# Fitting a helical minibinder to an SMI1/KNR4 family protein

A glutamate in a loop is the most distinctive residue of this site on the target, an SMI1/KNR4 family protein from Pseudomonadota. Side chains from the first two helices of a 73-residue minibinder converge on it.

Target sequence: MLAVPFAFGSSRPSRQTLGIMEETLRCITEQPHIVEILANSFGIEFSRPCDVHLWFRVQAEEKFSPFAGDGAGGVFLFGNASGLILYVTSEGQAGVVAASLTEFLQLVIAYPSWPDLLKFSGGGRLDEMERSASYIKQEGADDIANIEASRSTVVEGLSLPPALSPVSALHHAVAVLGQGVAVLAPDGWVCEGLFGSFVVENNRMWSTA

Starting binder: RWRDRRRLREIIFKYMKERYRDNPGGREWREETRDLMDYAAQVWVDLEYLFDGDYTDEEIFNEVYDLFEEYRR

This is the structural model for those sequences.
């Protein structure tokens, strides 16, 4: 949304893109209550220092800097020129998940289990991701009070604008915005993409027993 | 219940990291960890009882890994 208008592919850092990224990060890190909620309720850990040893290399026309983790060995990085949000899992998958930190936060707030949208995408089909999103919403209904309070606190604390289409934005980021970014393991192996092959229909993950 | 699935991912990462501490980031570690996480996602309904009791992280991992071993044979 707000990040979509920013130019990509420039070898010179955009002051506007860097300024917005730096401002958003500072807004988060200066509010310890928001940092705790993002970690505990949404699984995004901003409190980790950037001196963590990365097991991988990013091959792209710009530098990517780590800024958060997922608690399971995954790393989130931002493009120093573009503000693109790159996600690298501990198990060797990688891809761009958002055009900006704001867009990423909008996704996470709307769909805390957003990685399932990718795992159950039928190989990267938007229509399957939308089906997955529908099932995820139904599953989360029983815990509405706790998650809604956390969402409201983050939205208000960060002045986060509403997202129009977080699922569509995620699909676009993984399928399109990540072109030109490769992530390599120490042995030279290229990490696989983030789209998984599972579908929702007849999958036991979504069945109520 | 998505919080429990996230916790399961964290548990899998923790114990697979220990299991492969001599070759961190290697192909075998990445492939088995991914397969285990995919397995756990596929059979989640059969695993969710592990999060309703007083099971430790280690007990959860051991049970899930044992089932995974049985599955892939």
């Amino acid at each position: 949304m707000l990040a979509v208008p920013f130019a990509f592919g420039s070898s010179r850092p955009s002051r506007q893109t860097l300024g917005i990224m730096e401002e958003t990060l500072r807004c988060i890190t200066e509010q310890p209550h928001i940092v705790e909620i993002l970690a505990n309720s949404f699984g995004i850990e901003f409190s980790r220092p950037c001196d963590v040893h990365l097991w991988f290399r990013v091959q792209a026309e710009e530098k990517f800097s780590p800024f958060a983790g997922d608690g399971a060995g995954g790393v989130f990085l931002f493009g120093n020129a573009s503000g693109l949000i790159l996600y690298v899992t501990s198990e060797g998958q990688a891809g761009v998940v958002a055009a900006s930190l704001t867009e990423f936060l909008q996704l996470v707030i709307a769909y805390p289990s957003w990685p399932d949208l990718l795992k159950f995408s039928g190989g990267g089909r938007l229509d399957e991701m939308e089906r997955s999103a529908s099932y995820i919403k139904q599953e989360g209904a029983d815990d509405i009070a706790n998650i809604e309070a956390s969402r409201s606190t983050v939205v208000e604390g960060l002045s986060l604008p509403p997202a129009l289409s977080p699922v569509s934005a995620l699909h676009h980021a993984v399928a399109v915005l990540g072109q030109g970014v490769a992530v390599l393991a120490p042995d030279g192996w290229v990490c696989e993409g983030l789209f998984g092959s599972f579908v929702v229909e007849n999958n036991r993950m979504w069945s109520t027993a | 219940r998505w919080r429990d699935r996230r916790r399961l991912r964290e548990i899998i990462f923790k114990y697979m990291k220990e299991r492969y501490r001599d070759n961190p980031g290697g192909r075998e570690w990445r492939e088995e960890t991914r397969d285990l996480m995919d397995y756990a996602a596929q059979v989640w309904v059969d695993l969710e009882y592990l999060f309703d009791g007083d099971y430790t992280d280690e007990e959860i991992f051991n049970e899930v890994y044992d089932l995974f071993e049985e599955y892939r044979r």

That glutamate is Glu91. All structures here are models, and the effects on binding are predicted by scoring them, without any measurement. Each variant is built on and compared with the current lead, initially the starting binder.

## 1. Arginine 34 to lysine

The binder's Arg34, in helix 2, rests against target Glu91 and Gln93 and forms a salt bridge with Glu192. The lysine variant shows better predicted binding and becomes the current lead. Lys34 keeps those contacts and also packs against Glu192, so the shorter cation may fit more snugly.

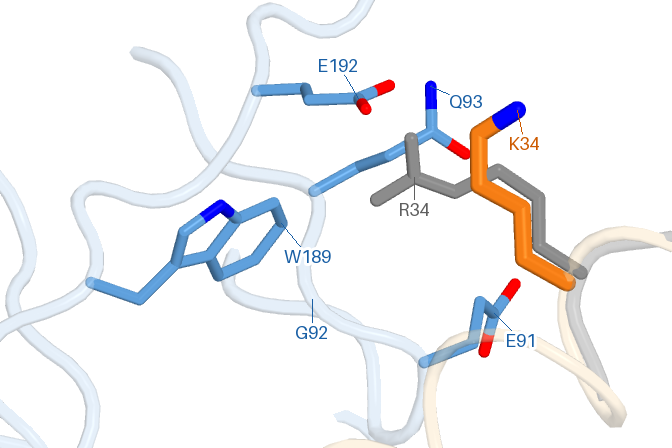
Arginine 34 (gray) to lysine (orange), with target Glu91, Gln93 and Glu192 in blue. The close-ups each come from a single predicted structure, whose polar contacts are dashed; a bond that most other predictions lack is treated as absent in the text.

## 2. Glutamate 10 to aspartate

Glu10, in binder helix 1, sits near the like charge of target Glu45. The aspartate complex is predicted to bind far less tightly than the current lead. It cannot be placed with confidence, so there are no contacts to explain the loss.

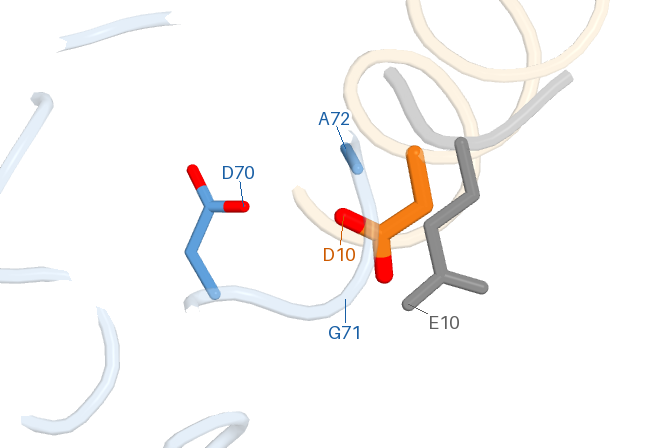
Glutamate 10 to aspartate, near target Asp70, Gly71 and Ala72.

## 3. Valine 45 to isoleucine

The binder's Val45, in helix 2, lies against target Arg204 and Met205. Following the mutation, predicted binding is reduced. Ile45 only grazes those residues, and binder Lys34 loses its salt bridge, perhaps because the helix settles differently.

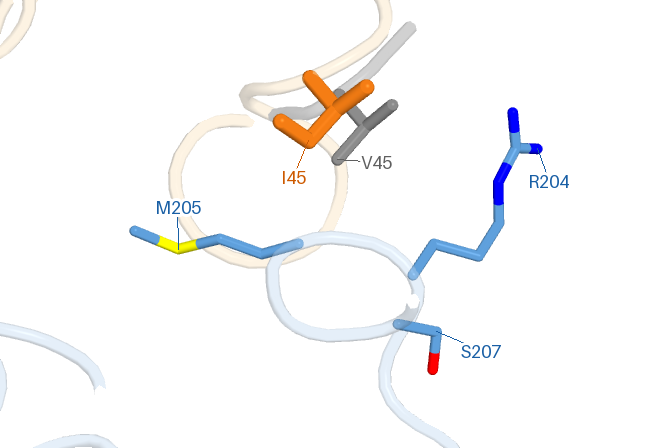
Valine 45 to isoleucine, with target Arg204, Met205 and Ser207.

## 4. Lysine 34 to proline

Binder Lys34 contacts target Glu91 and Gln93 and pairs with Glu192. The proline variant shows far poorer predicted binding. No reliable pose emerges; proline removes the charge and probably also disrupts helix 2, since it lacks a backbone hydrogen-bond donor.

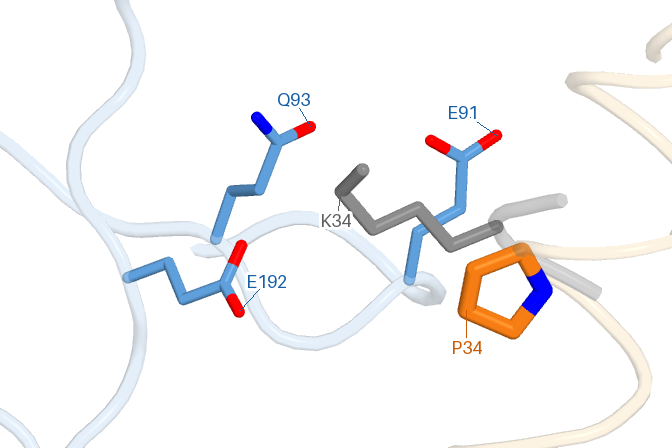
Lysine 34 to proline, with target Glu91, Gln93 and Glu192.

## 5. Phenylalanine 13 to methionine

Phe13, in binder helix 1, covers target Ala72, Gly73 and Ser90. The methionine complex is expected to bind less tightly than the current lead. Met13 keeps Ala72 and Ser90 but loses Gly73, suggesting that a flat ring covers these small residues better than a flexible chain.

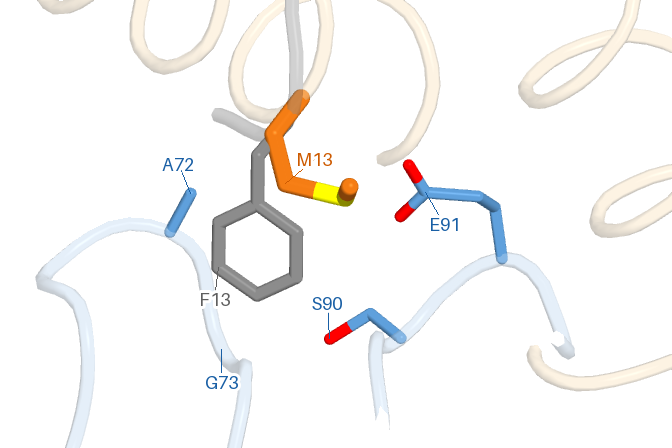
Phenylalanine 13 to methionine, beside target Ala72, Gly73 and Ser90.

## 6. Methionine 37 to tyrosine

Met37, in binder helix 2, leans on target Glu91. After the mutation, predicted binding is essentially unaltered, so methionine stays. Tyr37 makes the same contact, and there seems to be room for a large uncharged side chain.

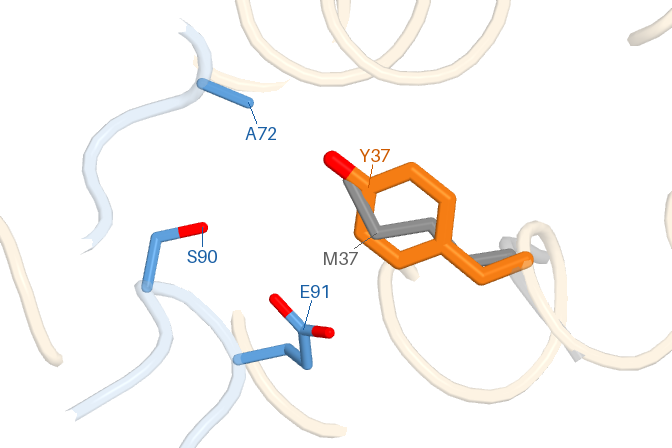
Methionine 37 to tyrosine, near target Ala72, Ser90 and Glu91.

## 7. Lysine 34 to isoleucine

Binder Lys34 runs past target Glu91 and Gln93 to its charge partner, Glu192. The isoleucine variant shows much poorer computed binding. Ile34 still touches Glu91 and Gln93 but loses Glu192 entirely. A branched hydrocarbon probably suits this acidic patch less well than a long cation does.

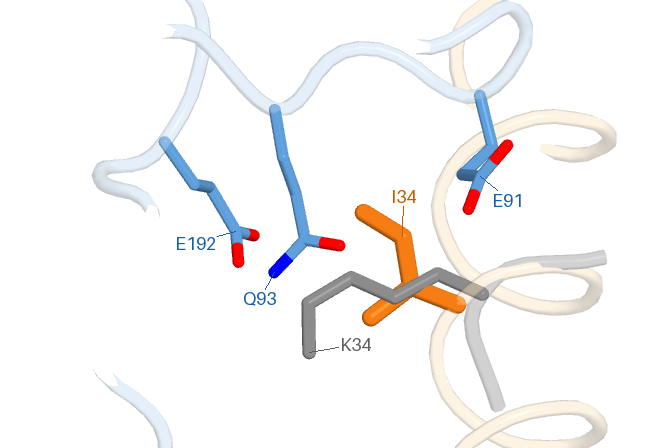
Lysine 34 to isoleucine, with target Glu91, Gln93 and Glu192.

## 8. Glycine 25 to tyrosine

Gly25, in the loop between the binder's first two helices, has no steady contact with the target. The tyrosine complex is predicted to bind more tightly, making this variant the current lead.

Tyr25 reaches target Trp55 and Ser90, and binder Trp29 gains a hydrogen bond to the Ser90 backbone. Binder Arg30 and Val45 also pick up target Gly92 and Ser207, respectively. The added contact surface probably explains the gain, which comes even though Lys34 loses its salt bridge.

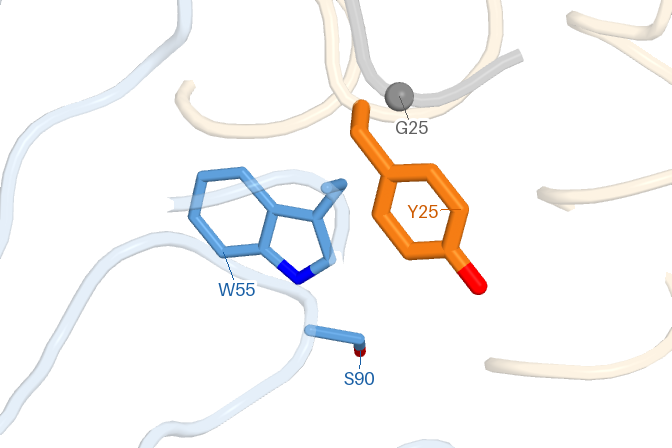
Glycine 25 to tyrosine, beside target Trp55 and Ser90.

## 9. Arginine 1 to leucine

The binder's terminal Arg1 touches target Glu139 and makes a backbone hydrogen bond to Asp143. With leucine, modelled binding is about the same, and arginine is kept. Leu1 packs against Asp143, while binder Arg9 forms salt bridges with target Asp70 and Glu91, so gains and losses may cancel.

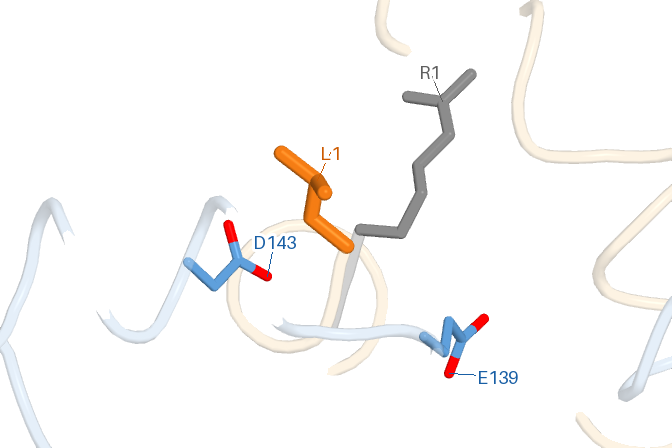
Arginine 1 to leucine, near target Glu139 and Asp143.

## 10. Aspartate 46 to glutamate

Asp46, in binder helix 2, forms a salt bridge with target Arg204. The glutamate variant shows practically unchanged predicted binding and is set aside. Glu46 preserves the bridge, so either length of acid appears to reach.

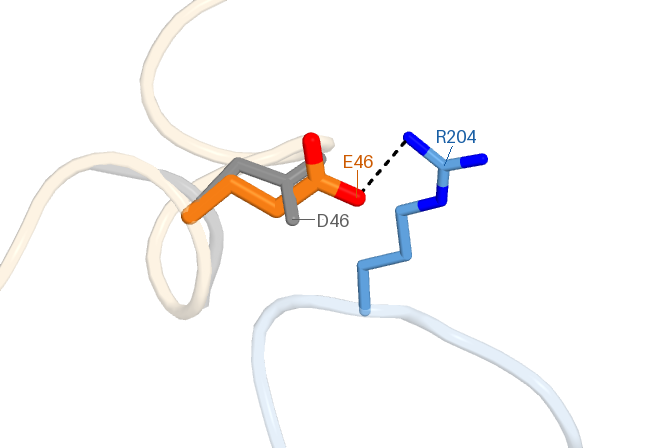
Aspartate 46 to glutamate, with target Arg204.

## 11. Aspartate 46 to serine

This mutation removes the charge that binder Asp46 presents to target Arg204. The serine complex is predicted to bind about as tightly as the current lead, which stands. Ser46 hardly reaches Arg204, implying that the bridge adds little, as is common for ion pairs competing with water.

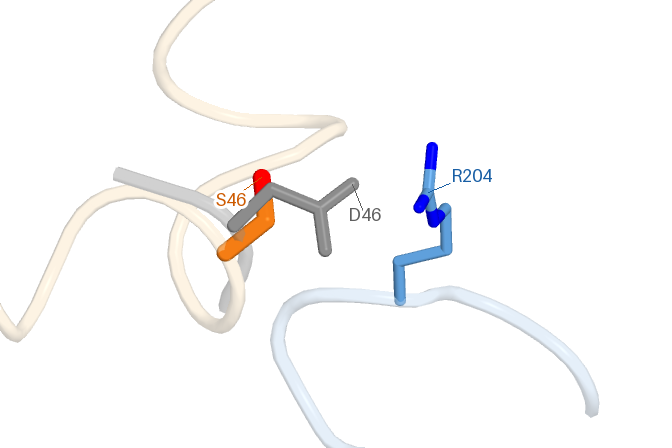
Aspartate 46 to serine, with target Arg204.

## 12. Methionine 37 to aspartate

Binder Met37 lays a neutral chain against target Glu91. Following the mutation, predicted binding is sharply reduced. Asp37 gains a salt bridge with target Lys119 but puts a negative charge beside Glu91. Binder Arg5, Lys34 and Ala41 also lose contacts. Repulsion at the center of the site likely outweighs the new pairing.

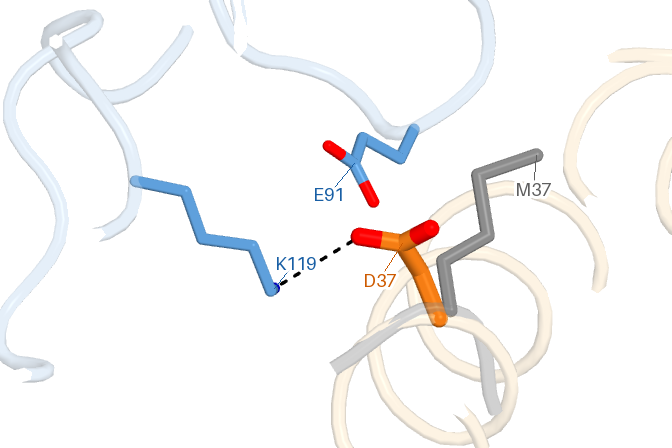
Methionine 37 to aspartate, with target Glu91 and Lys119.

## 13. Tyrosine 25 to phenylalanine

Tyr25, in the binder's loop, sits against target Trp55 and Ser90. The phenylalanine variant shows much the same predicted binding, and tyrosine stays. Phe25 holds both contacts, suggesting that the ring matters more than the hydroxyl.

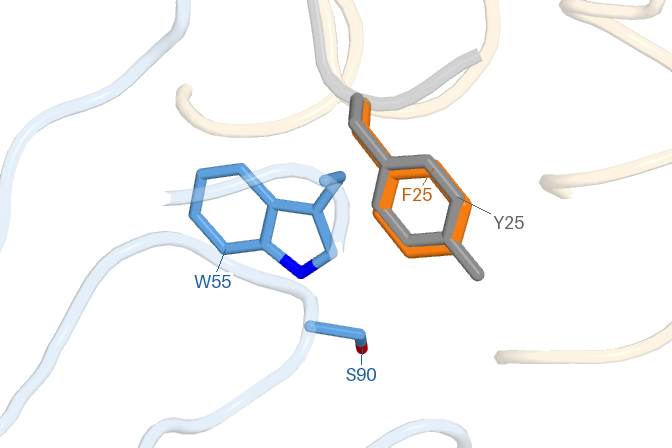
Tyrosine 25 to phenylalanine, beside target Trp55 and Ser90.

## 14. Valine 45 to phenylalanine

Binder Val45 now touches target Arg204, Met205 and Ser207. The phenylalanine complex is computed to bind about as tightly as the current lead and is not carried forward. Phe45 only brushes Met205 and Ser207, but binder Arg9 and Lys34 regain salt bridges to target Glu91 and Glu192. These may compensate for the looser packing, a benefit the isoleucine variant lacks.

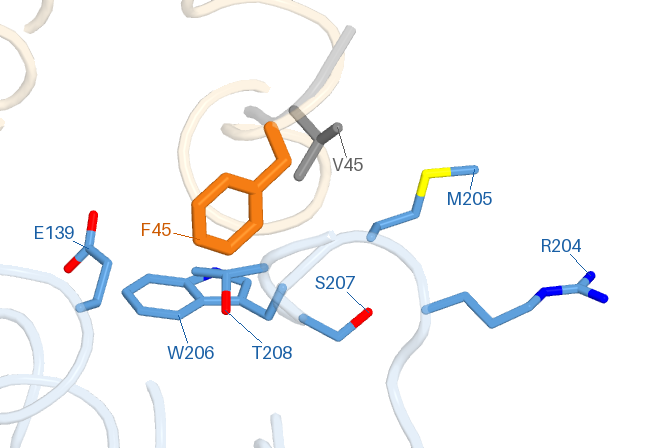
Valine 45 to phenylalanine, near target Arg204, Met205 and Ser207.

## 15. Tryptophan 29 to phenylalanine

Trp29, in binder helix 2, rests on target Ser90 and hydrogen-bonds to its backbone. Following the mutation, predicted binding is enhanced, and this variant becomes the current lead. Phe29 keeps the packing without the hydrogen bond, while binder Arg30 and Val45 lose some contacts. The smaller ring may sit more easily, but the contacts do not explain the gain.

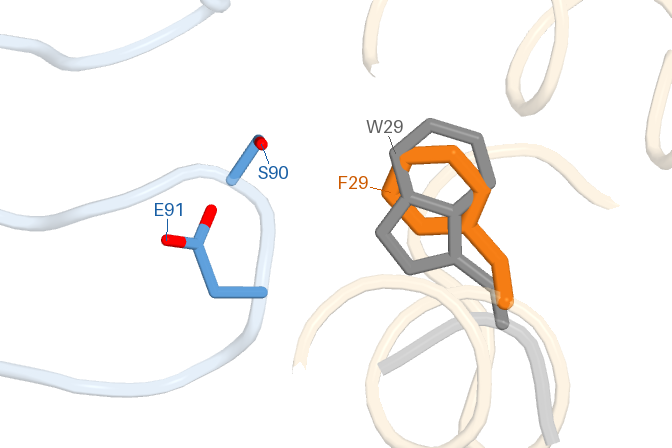
Tryptophan 29 to phenylalanine, beside target Ser90 and Glu91.

## 16. Glutamine 42 to leucine

Gln42, in binder helix 2, meets target Phe198. The leucine variant shows no real change in predicted binding, so glutamine remains. Leu42 touches the same ring, and its greater hydrophobicity apparently brings no net benefit.

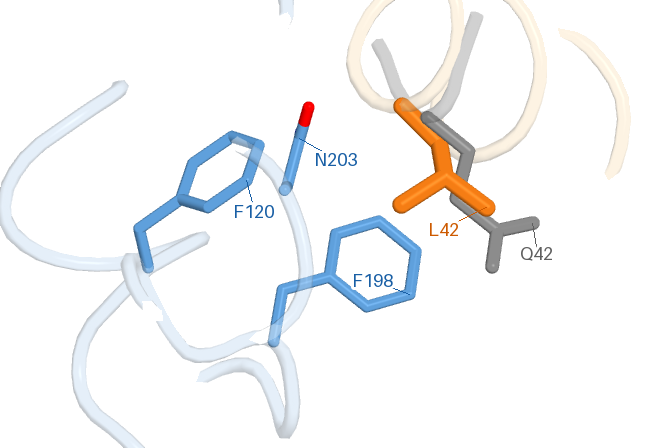
Glutamine 42 to leucine, near target Phe120, Phe198 and Asn203.

## 17. Arginine 9 to alanine

In the current lead, Arg9 of helix 1 lies against target Ala72, without the salt bridges it makes in some models. The alanine complex is expected to bind about as tightly, and arginine is retained. Ala9 scarcely reaches Ala72, which suggests that the long side chain and its intermittent bridges contribute little.

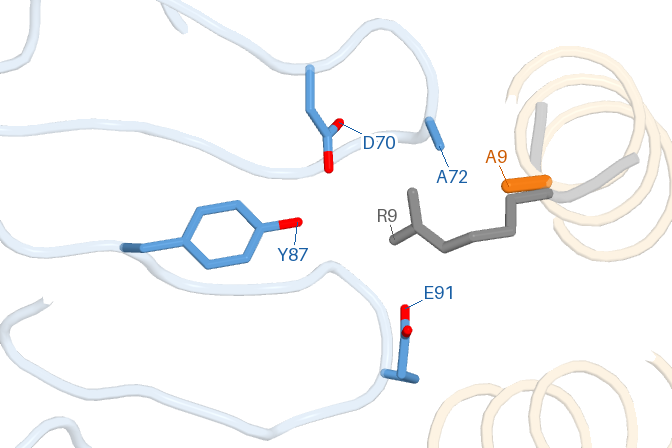
Arginine 9 to alanine, with target Asp70, Ala72 and Glu91.

## 18. Methionine 37 to aspartate, with Phe29 present

Binder Met37 still rests on target Glu91 in the current lead. With aspartate there, predicted binding is greatly reduced. This time no dependable pose is found, though the result fits the charge repulsion inferred for variant 12.

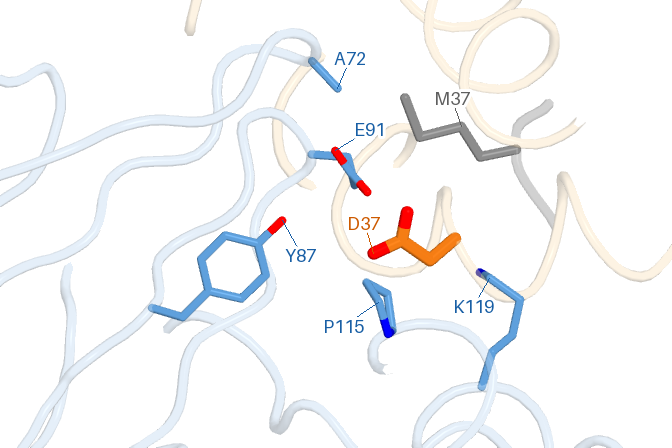
Methionine 37 to aspartate, laid onto the earlier design's pose, with target Glu91 and Lys119.

## What the predictions favor

The best design carries arginine 34 to lysine, glycine 25 to tyrosine and tryptophan 29 to phenylalanine. Its interface is modelled confidently, and its predicted binding is far better than that of the starting binder.

Final binder: RWRDRRRLREIIFKYMKERYRDNPYGREFREETKDLMDYAAQVWVDLEYLFDGDYTDEEIFNEVYDLFEEYRR

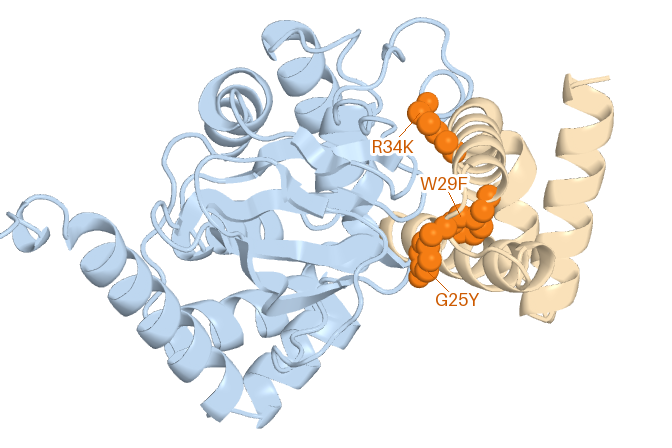
The final complex, with the target pale blue, the binder pale orange and the mutated side chains as orange spheres.

Around target Glu91, the interface is carried by binder Arg30, Thr33, Lys34 and Met37. The predictions favor lysine at 34, even though its salt bridge comes and goes, and an uncharged residue such as methionine or tyrosine at 37. Around target Ser90 they favor aromatic rings on the binder: phenylalanine at 13 and 29, and tyrosine or phenylalanine at 25, reaching target Trp55.

Binder Trp2 and Trp44 add packing, while Arg3, Arg5 and Asp38 pair with opposite charges on the target, but no variant tests their importance. Binder positions 1, 9, 42 and 46 tolerate the substitutions tried.

The models most strongly disfavor aspartate at binder position 10 or 37 and proline or isoleucine at 34. Methionine at 13 and isoleucine at 45 carry smaller but clear predicted penalties.